# Fitting a three-helix minibinder to an anti-sigma factor antagonist

A surface that mixes hydrocarbon with charge poses two problems for a binder: nonpolar side chains need to be covered, while charged ones need water or a polar partner. The site studied here, on an anti-sigma factor antagonist from Salinispora arenicola, was such a surface, with arginines set among alanines, valines and leucines. All structures and binding effects described here were predicted, and none was measured.

Target sequence: MGKRGDRFYIEVSERGRVVDVRATGEVDIATVGALRSVLWAAPADSVLRLDLTGVRVLSAAGVRALVAAHLRLRAGGGELVLVRPGPTVARVLRATGLHRVVRVVTDAPDPIADRALIAA

Starting binder: QDEIELLREIIKTALEDKGVSEELIERFIELNKRWAEAERNGDDEIAEIDAEADVALDELIEAQ

Predicted structure:
Amino acid sequence: MGKRGDRFYIEVSERGRVVDVRATGEVDIATVGALRSVLWAAPADSVLRLDLTGVRVLSAAGVRALVAAHLRLRAGGGELVLVRPGPTVARVLRATGLHRVVRVVTDAPDPIADRALIAA
Amino acid sequence: QDEIELLREIIKTALEDKGVSEELIERFIELNKRWAEAERNGDDEIAEIDAEADVALDELIEAQ
Repeated sequence: MGKRGDRFYIEVSERGRVVDVRATGEVDIATVGALRSVLWAAPADSVLRLDLTGVRVLSAAGVRALVAAHLRLRAGGGELVLVRPGPTVARVLRATGLHRVVRVVTDAPDPIADRALIAA
Repeated sequence: QDEIELLREIIKTALEDKGVSEELIERFIELNKRWAEAERNGDDEIAEIDAEADVALDELIEAQ
């Protein structure tokens, strides 16, 4: 796991066949392994919502990881959904065309914070 | 490897009518193919290839 503040870290919440993942920090060759491990731990038939609000950098390694996760989930009957990419990440998604192939949602609530409020 | 072939299809389809240089697109794809080969073979140059792929990605972004 990454260190808080100036490092990469991931938070996961699972409810039924929906897996909510929130990544924070920079996704690059040094950090992408942790992201891949979390994405691959989700069942292949799940709807995996990857919250990118806190992602400041999405490198080529990150793009490859997202494409691979998309392929895996699609083959298993699930789906990868990208949630709230910031402007820098959105440019990467547009430049690579990923936004045309993977669903991108810009107005979803924060499922980890909202889940605590809703469950109470 | 399958993800690199899908990436190639995605990029070419998405950018074919936007006037982005085919040279930039092909360079990014070629670097990702070299990365995949290096990973498969355990090549010590994986990090250097990835750094070149990052530069190519930046150039692709700036072209838009």

The 64-residue binder laid helix 1 across the target's V67, L71 and the stretch from T96 to V101. Helix 2 met the target's A60 and R64, while helix 3 ran from its I29 past A60 to A95. Each new design was made from the best design so far and ranked against it for predicted binding.

## Helix 1 and the surface around the target's A60

The first design, D2V + K18G, ranked far lower than the start. In helix 1, D2 had grazed the target's L71, and K18 had stood near the like-charged target R100. No reliable pose emerged for the variant. Glycine may have weakened the helix more than removing the repulsion helped, although the two changes were not separated.

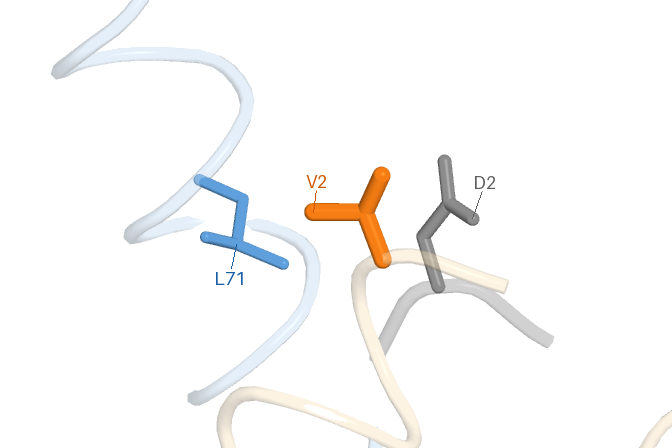
D2V beside the target's L71, with the old side chain gray, the new one orange and the target residue blue. Dashes in these pictures mark polar contacts in a single prediction; the description keeps to bonds found in a majority of the models.

E3D + L57R also ranked far lower. E3 in helix 1 had rested against the target's V67 and A68, and L57 in helix 3 against its S59 and A60. The new contacts could not be established. Plausibly, aspartate reached less far, or arginine brought a bulky charge to a close-fitting surface.

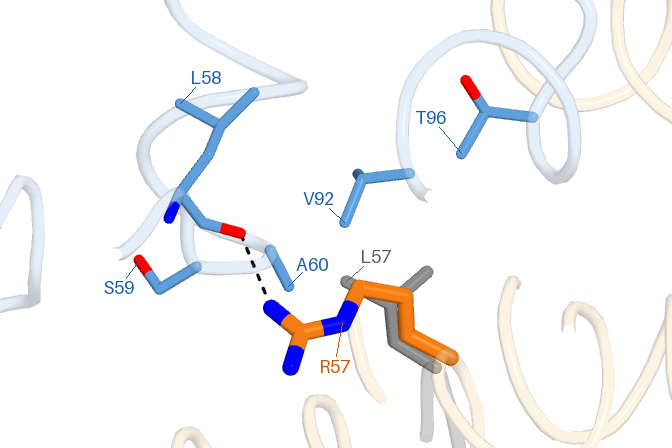
L57R with the target's L58, S59, A60, V92 and T96.

With E3Q + L6H, both in helix 1, the ranking was again far lower. L6 had covered the target's V67 and L71, next to the patch under E3. Polar histidine may have replaced leucine poorly, but the binder's placement was uncertain, and losing the charge of E3 could also have mattered.

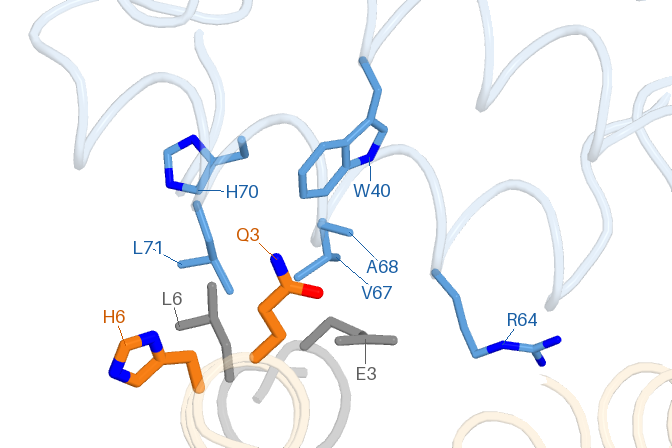
E3Q + L6H with the target's W40, R64, V67, A68, H70 and L71.

The design carrying F28N + A53I ranked far lower, leaving the start in place. F28 in helix 2 had lain against the target's A60, while A53 in helix 3 had brushed its A60 and R64. Without a dependable pose, the cause remained a guess: removing an aromatic ring and enlarging an alanine may have disturbed the fit between the binder's helices.

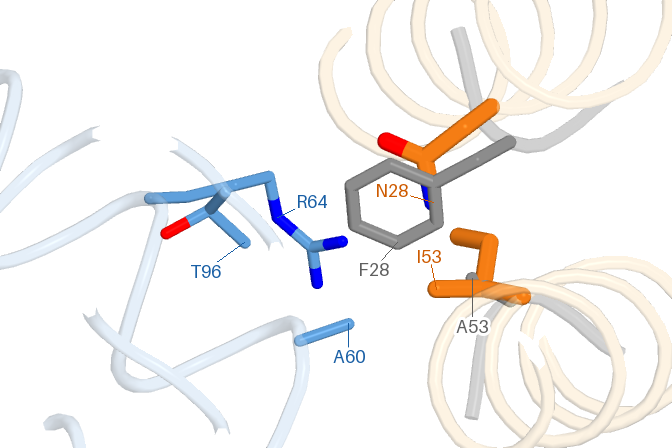
F28N + A53I laid onto the earlier design's pose, with the target's A60, R64 and T96.

Q1P + T13A ranked far higher and became the best design so far. Neither residue at the binder's first position made a lasting target contact. In helix 1, T13 had only grazed the target's R100, whereas A13 hydrogen-bonded to it through the binder's backbone. Alanine favors helices more than threonine does and may have positioned that backbone better, though a contribution from proline could not be excluded.

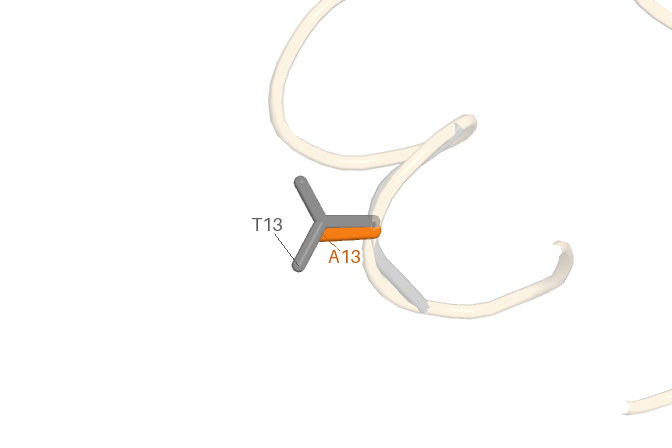
T13A, with no target residue close enough to be drawn.

## The target's R64 and its helix from R91 to T96

Adding L15E + Q64M gave a design that ranked far lower. L15 in helix 1 had lightly touched the target's R94 and A95, but glutamate held no steady contact. At the binder's tail, methionine reached the target's R94 as well as A95, while the binder's I4 lost the target's R64. One possible cost was placing a charge where leucine had supported nonpolar packing.

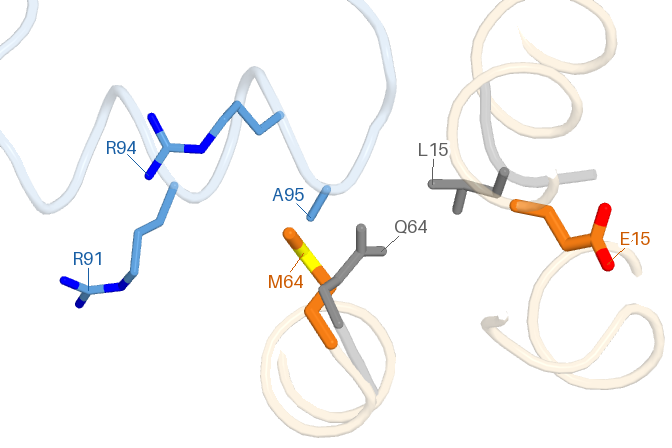
L15E + Q64M with the target's R91, R94 and A95.

W35F + D54N ranked higher, and both changes were carried forward. In helix 2, phenylalanine kept tryptophan's contact with the target's R64 and added I29. In helix 3, asparagine preserved the hydrogen bond to the target's A60 backbone. The binder's E3 gained a salt bridge to the target's R36, while its D50 lost one to R64. The smaller ring may have fitted better, and a neutral amide may have been easier to bury than a carboxylate.

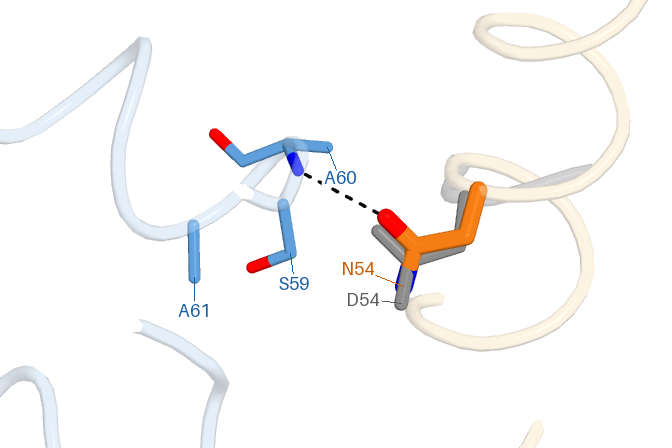
D54N with the target's S59, A60 and A61.

The next design, I11V + I61V, ranked higher and took over as the best design so far. V11 in helix 1 stayed against the target's T96 and added a hydrogen bond between their backbones. V61 in helix 3 retained the target's R91, V92 and A95.

Elsewhere, the binder's L15 settled onto the target's A95, and its Q64 bonded to the backbone of R91. The binder's E3 lost its salt bridge, and its L7 and A14 lost packing on the target's V63 and R100, respectively. Trimming one carbon from each isoleucine may have let the binder sit closer to this target helix.

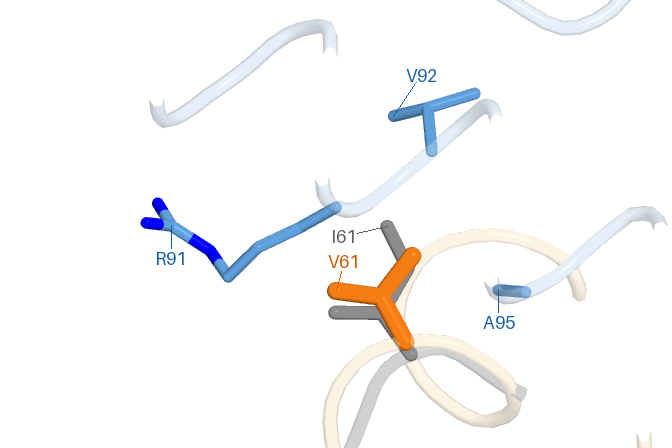
I61V with the target's R91, V92 and A95.

## The nonpolar center and its rim

L7I + I10V, both in helix 1, ranked lower. I10 had nestled against the target's G97, L98 and V101, but valine merely brushed T96. Position 7 lost its light touch on the target's V63 and V67. The binder's V11, L15 and L57 also lost contacts, although its F28 gained the target's A60. Position 10 appeared to need the reach of isoleucine, but that change was not tested alone.

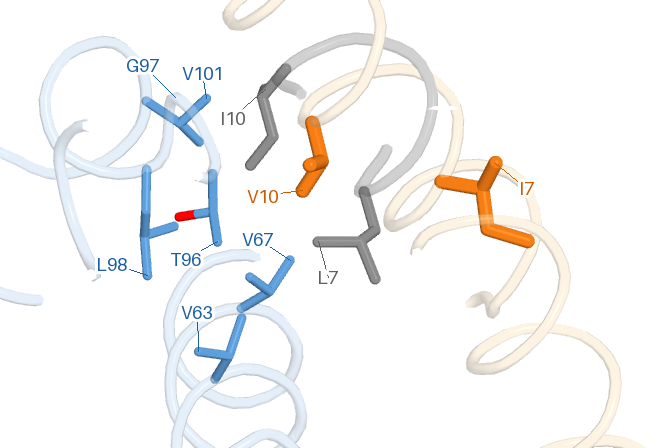
L7I + I10V with the target's V63, V67, T96, G97, L98 and V101.

In helix 3, I46F + L57K produced a lower ranking. Phenylalanine firmed up a marginal contact with the target's I29. Lysine kept the target's S59 and V92 and hydrogen-bonded to the L58 backbone, but gave up A60. That bond may not have repaid the cost of partly burying a charge, a reading consistent with the earlier design containing L57R.

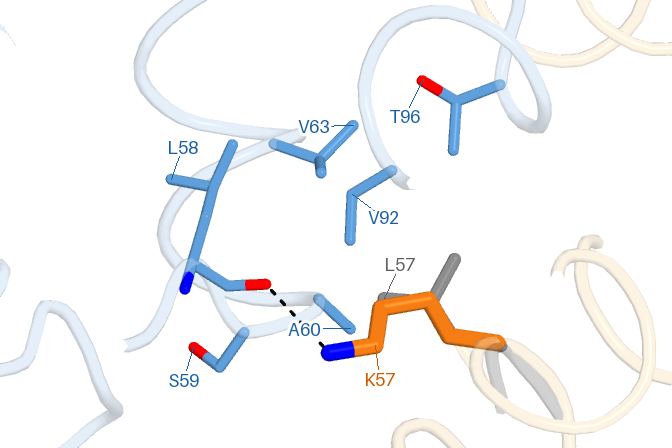
L57K with the target's L58, S59, A60, V63, V92 and T96.

D17E + A36F ranked lower as well. Neither original residue had held a steady target contact. E17 in helix 1 now formed a hydrogen bond with the target's H99 and a salt bridge with R100, while F36 in helix 2 covered its R64 and V67. More contacts appeared along helix 1, but the binder's V11, L15 and L57 lost their packing on the target's T96, A95 and A60, respectively. The additions seemed to have displaced more valuable contacts.

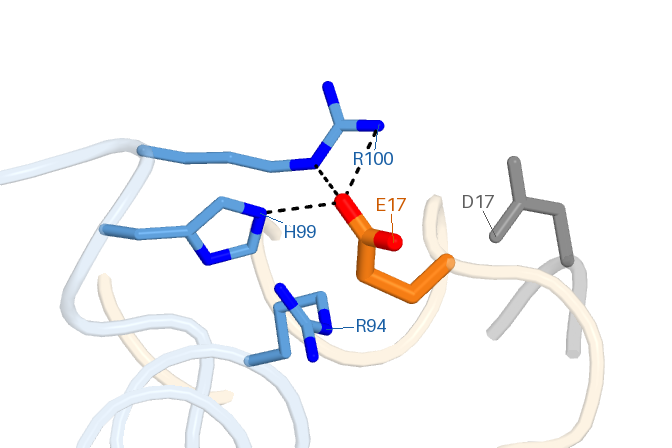
D17E with the target's R94, H99 and R100, the old binder laid onto the new pose.

## The binder's ends and the patch at the target's A95 and T96

The combination L15V + Q64W ranked lower. Valine in helix 1 scarcely reached the target's A95, on which leucine had rested. At the tail, tryptophan still lay against the target's R94 and A95 but lacked glutamine's hydrogen bonds to the R91 and A95 backbone. The binder's V61 also lost the target's R91. Either the shortened side chain or the bulky ring could have loosened this patch.

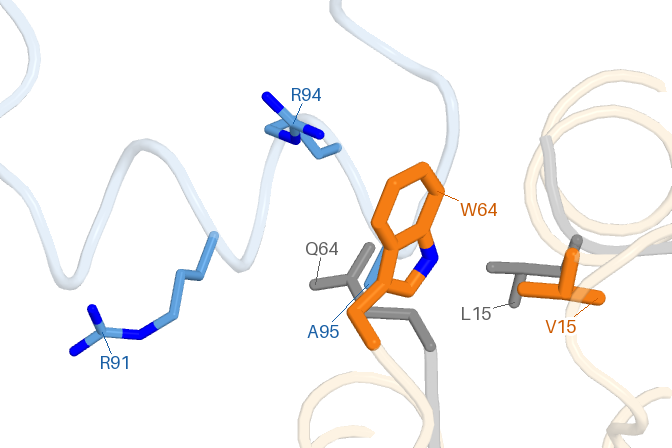
L15V + Q64W with the target's R91, R94 and A95.

I46A + Q64L ranked about level with the best design so far and was not kept. Alanine in helix 3 gave up a faint contact with the target's I29. Leucine retained the tail's packing on the target's R94 and A95 without the hydrogen bonds. Those bonds therefore seemed dispensable, and their loss alone was unlikely to explain the preceding result.

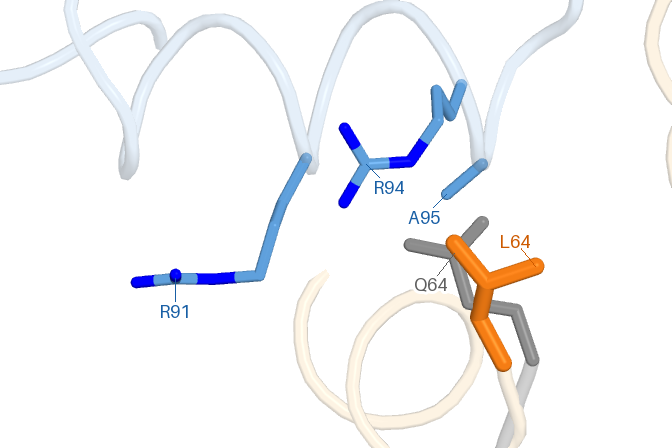
Q64L with the target's R91, R94 and A95.

With E3F + V61F, the design ranked lower. Position 3 in helix 1 shifted from the target's A68 and L71 to R64, V67 and A68. In helix 3, F61 gained the target's T88 and a backbone hydrogen bond to R91, but left A95. Despite other gains along helix 1, the binder's V11, L15 and L57 again lost packing, suggesting that the larger rings had altered its seating.

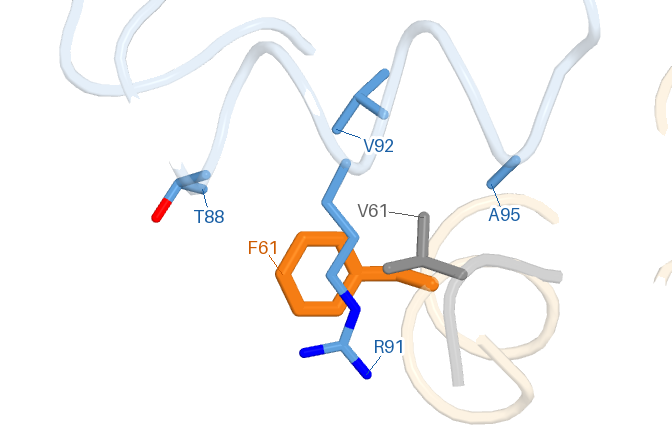
V61F with the target's T88, R91, V92 and A95.

A lower ranking also followed D2Y + V11A in helix 1. Tyrosine made fuller contact with the target's L71, but alanine lost both the packing and the backbone hydrogen bond at its T96. The binder's F28 and L60 gained contacts while its L15, L57 and Q64 lost some. Taken with the earlier I11V, this suggested a preferred size at position 11, with valine small enough to approach and large enough to touch.

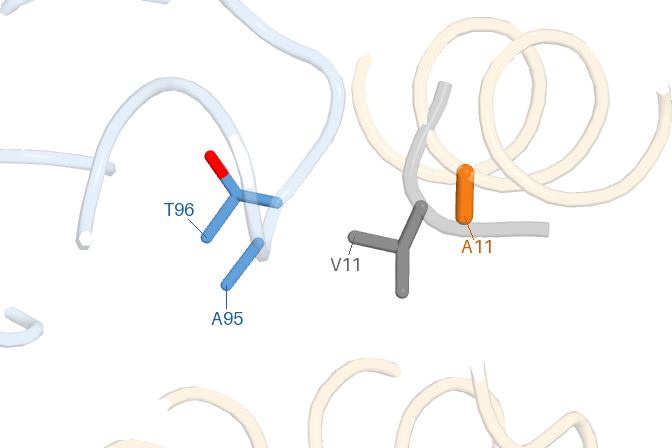
V11A with the target's A95 and T96.

## The patch at the target's I29, A60 and R64

L7A + F35I ranked far lower. Alanine in helix 1 no longer brushed the target's V63 and V67, and isoleucine in helix 2 kept its R64 but missed I29. Although the binder's E9 and A13 gained contacts, its unchanged I10 came away from the target's G97, L98 and V101. Both designs that replaced L7 lost this patch, so leucine may have helped position helix 1 despite touching the target so little.

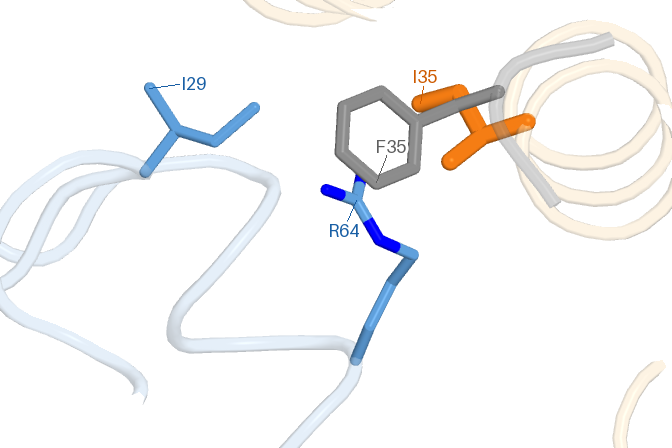
F35I with the target's I29 and R64.

D50L + N54L, both in helix 3, ranked about the same and was not adopted. D50 had contacted the target's I29 and, in the best design so far, once more formed a salt bridge with R64; L50 made no stable contact. L54 exchanged the hydrogen bond to the target's A60 backbone for packing on A95. Because the binder took a different pose, the tie did not show that leucines could replace these polar residues in the original arrangement.

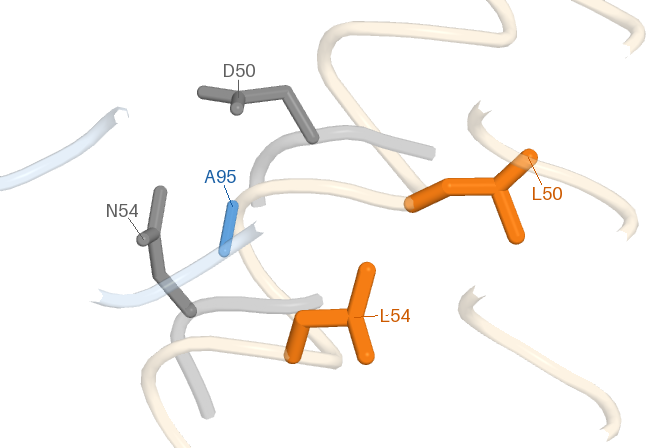
D50L + N54L with the target's A95, the old binder laid onto the new pose.

## The interface as a whole

The best design overall carried Q1P + I11V + T13A + W35F + D54N + I61V. It ranked far higher than the start, and its interface was predicted with confidence.

Final binder: PDEIELLREIVKAALEDKGVSEELIERFIELNKRFAEAERNGDDEIAEIDAEANVALDELVEAQ

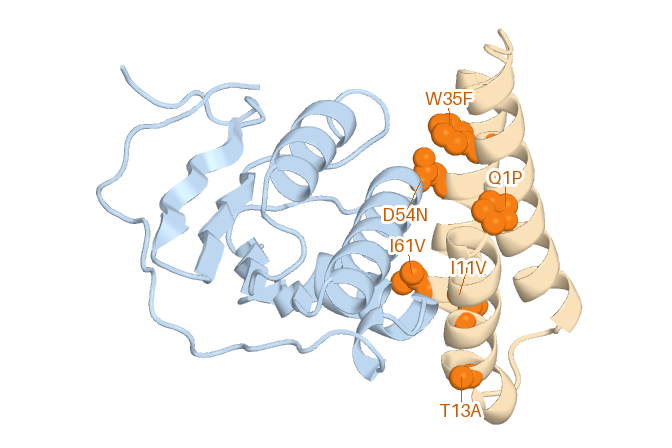
The final complex, with the target pale blue, the binder pale orange and the side chains that differ from the start as orange spheres.

The predictions favored medium-sized aliphatic side chains over the target's nonpolar surface. In binder helix 1, these were L6 against the target's V67 and L71, I10 against G97, L98 and V101, V11 against T96, and L15 against A95. In helix 3, they were L57 over the target's S59, A60 and V92, and V61 beside R91, V92 and A95. The binder's F35 supplied an aromatic ring spanning the target's I29 and R64.

The favored polar contacts joined the binder's N32 and D50 to the target's R64, its N54 to the target's A60 backbone, and its A13 backbone to the target's R100. The binder's tail appeared to accept either glutamine or leucine at position 64.

Because changes came in pairs, preferences at single positions remained inferences. With that limit, the predictions disfavored charge at binder positions 15 and 57, polar replacements at 6 and 28, large rings at 36 and 61, and shortening L7, I10, V11 or L15. Above all, they favored preserving the close fit on the target's A60, A95 and T96 over adding contacts at the rim.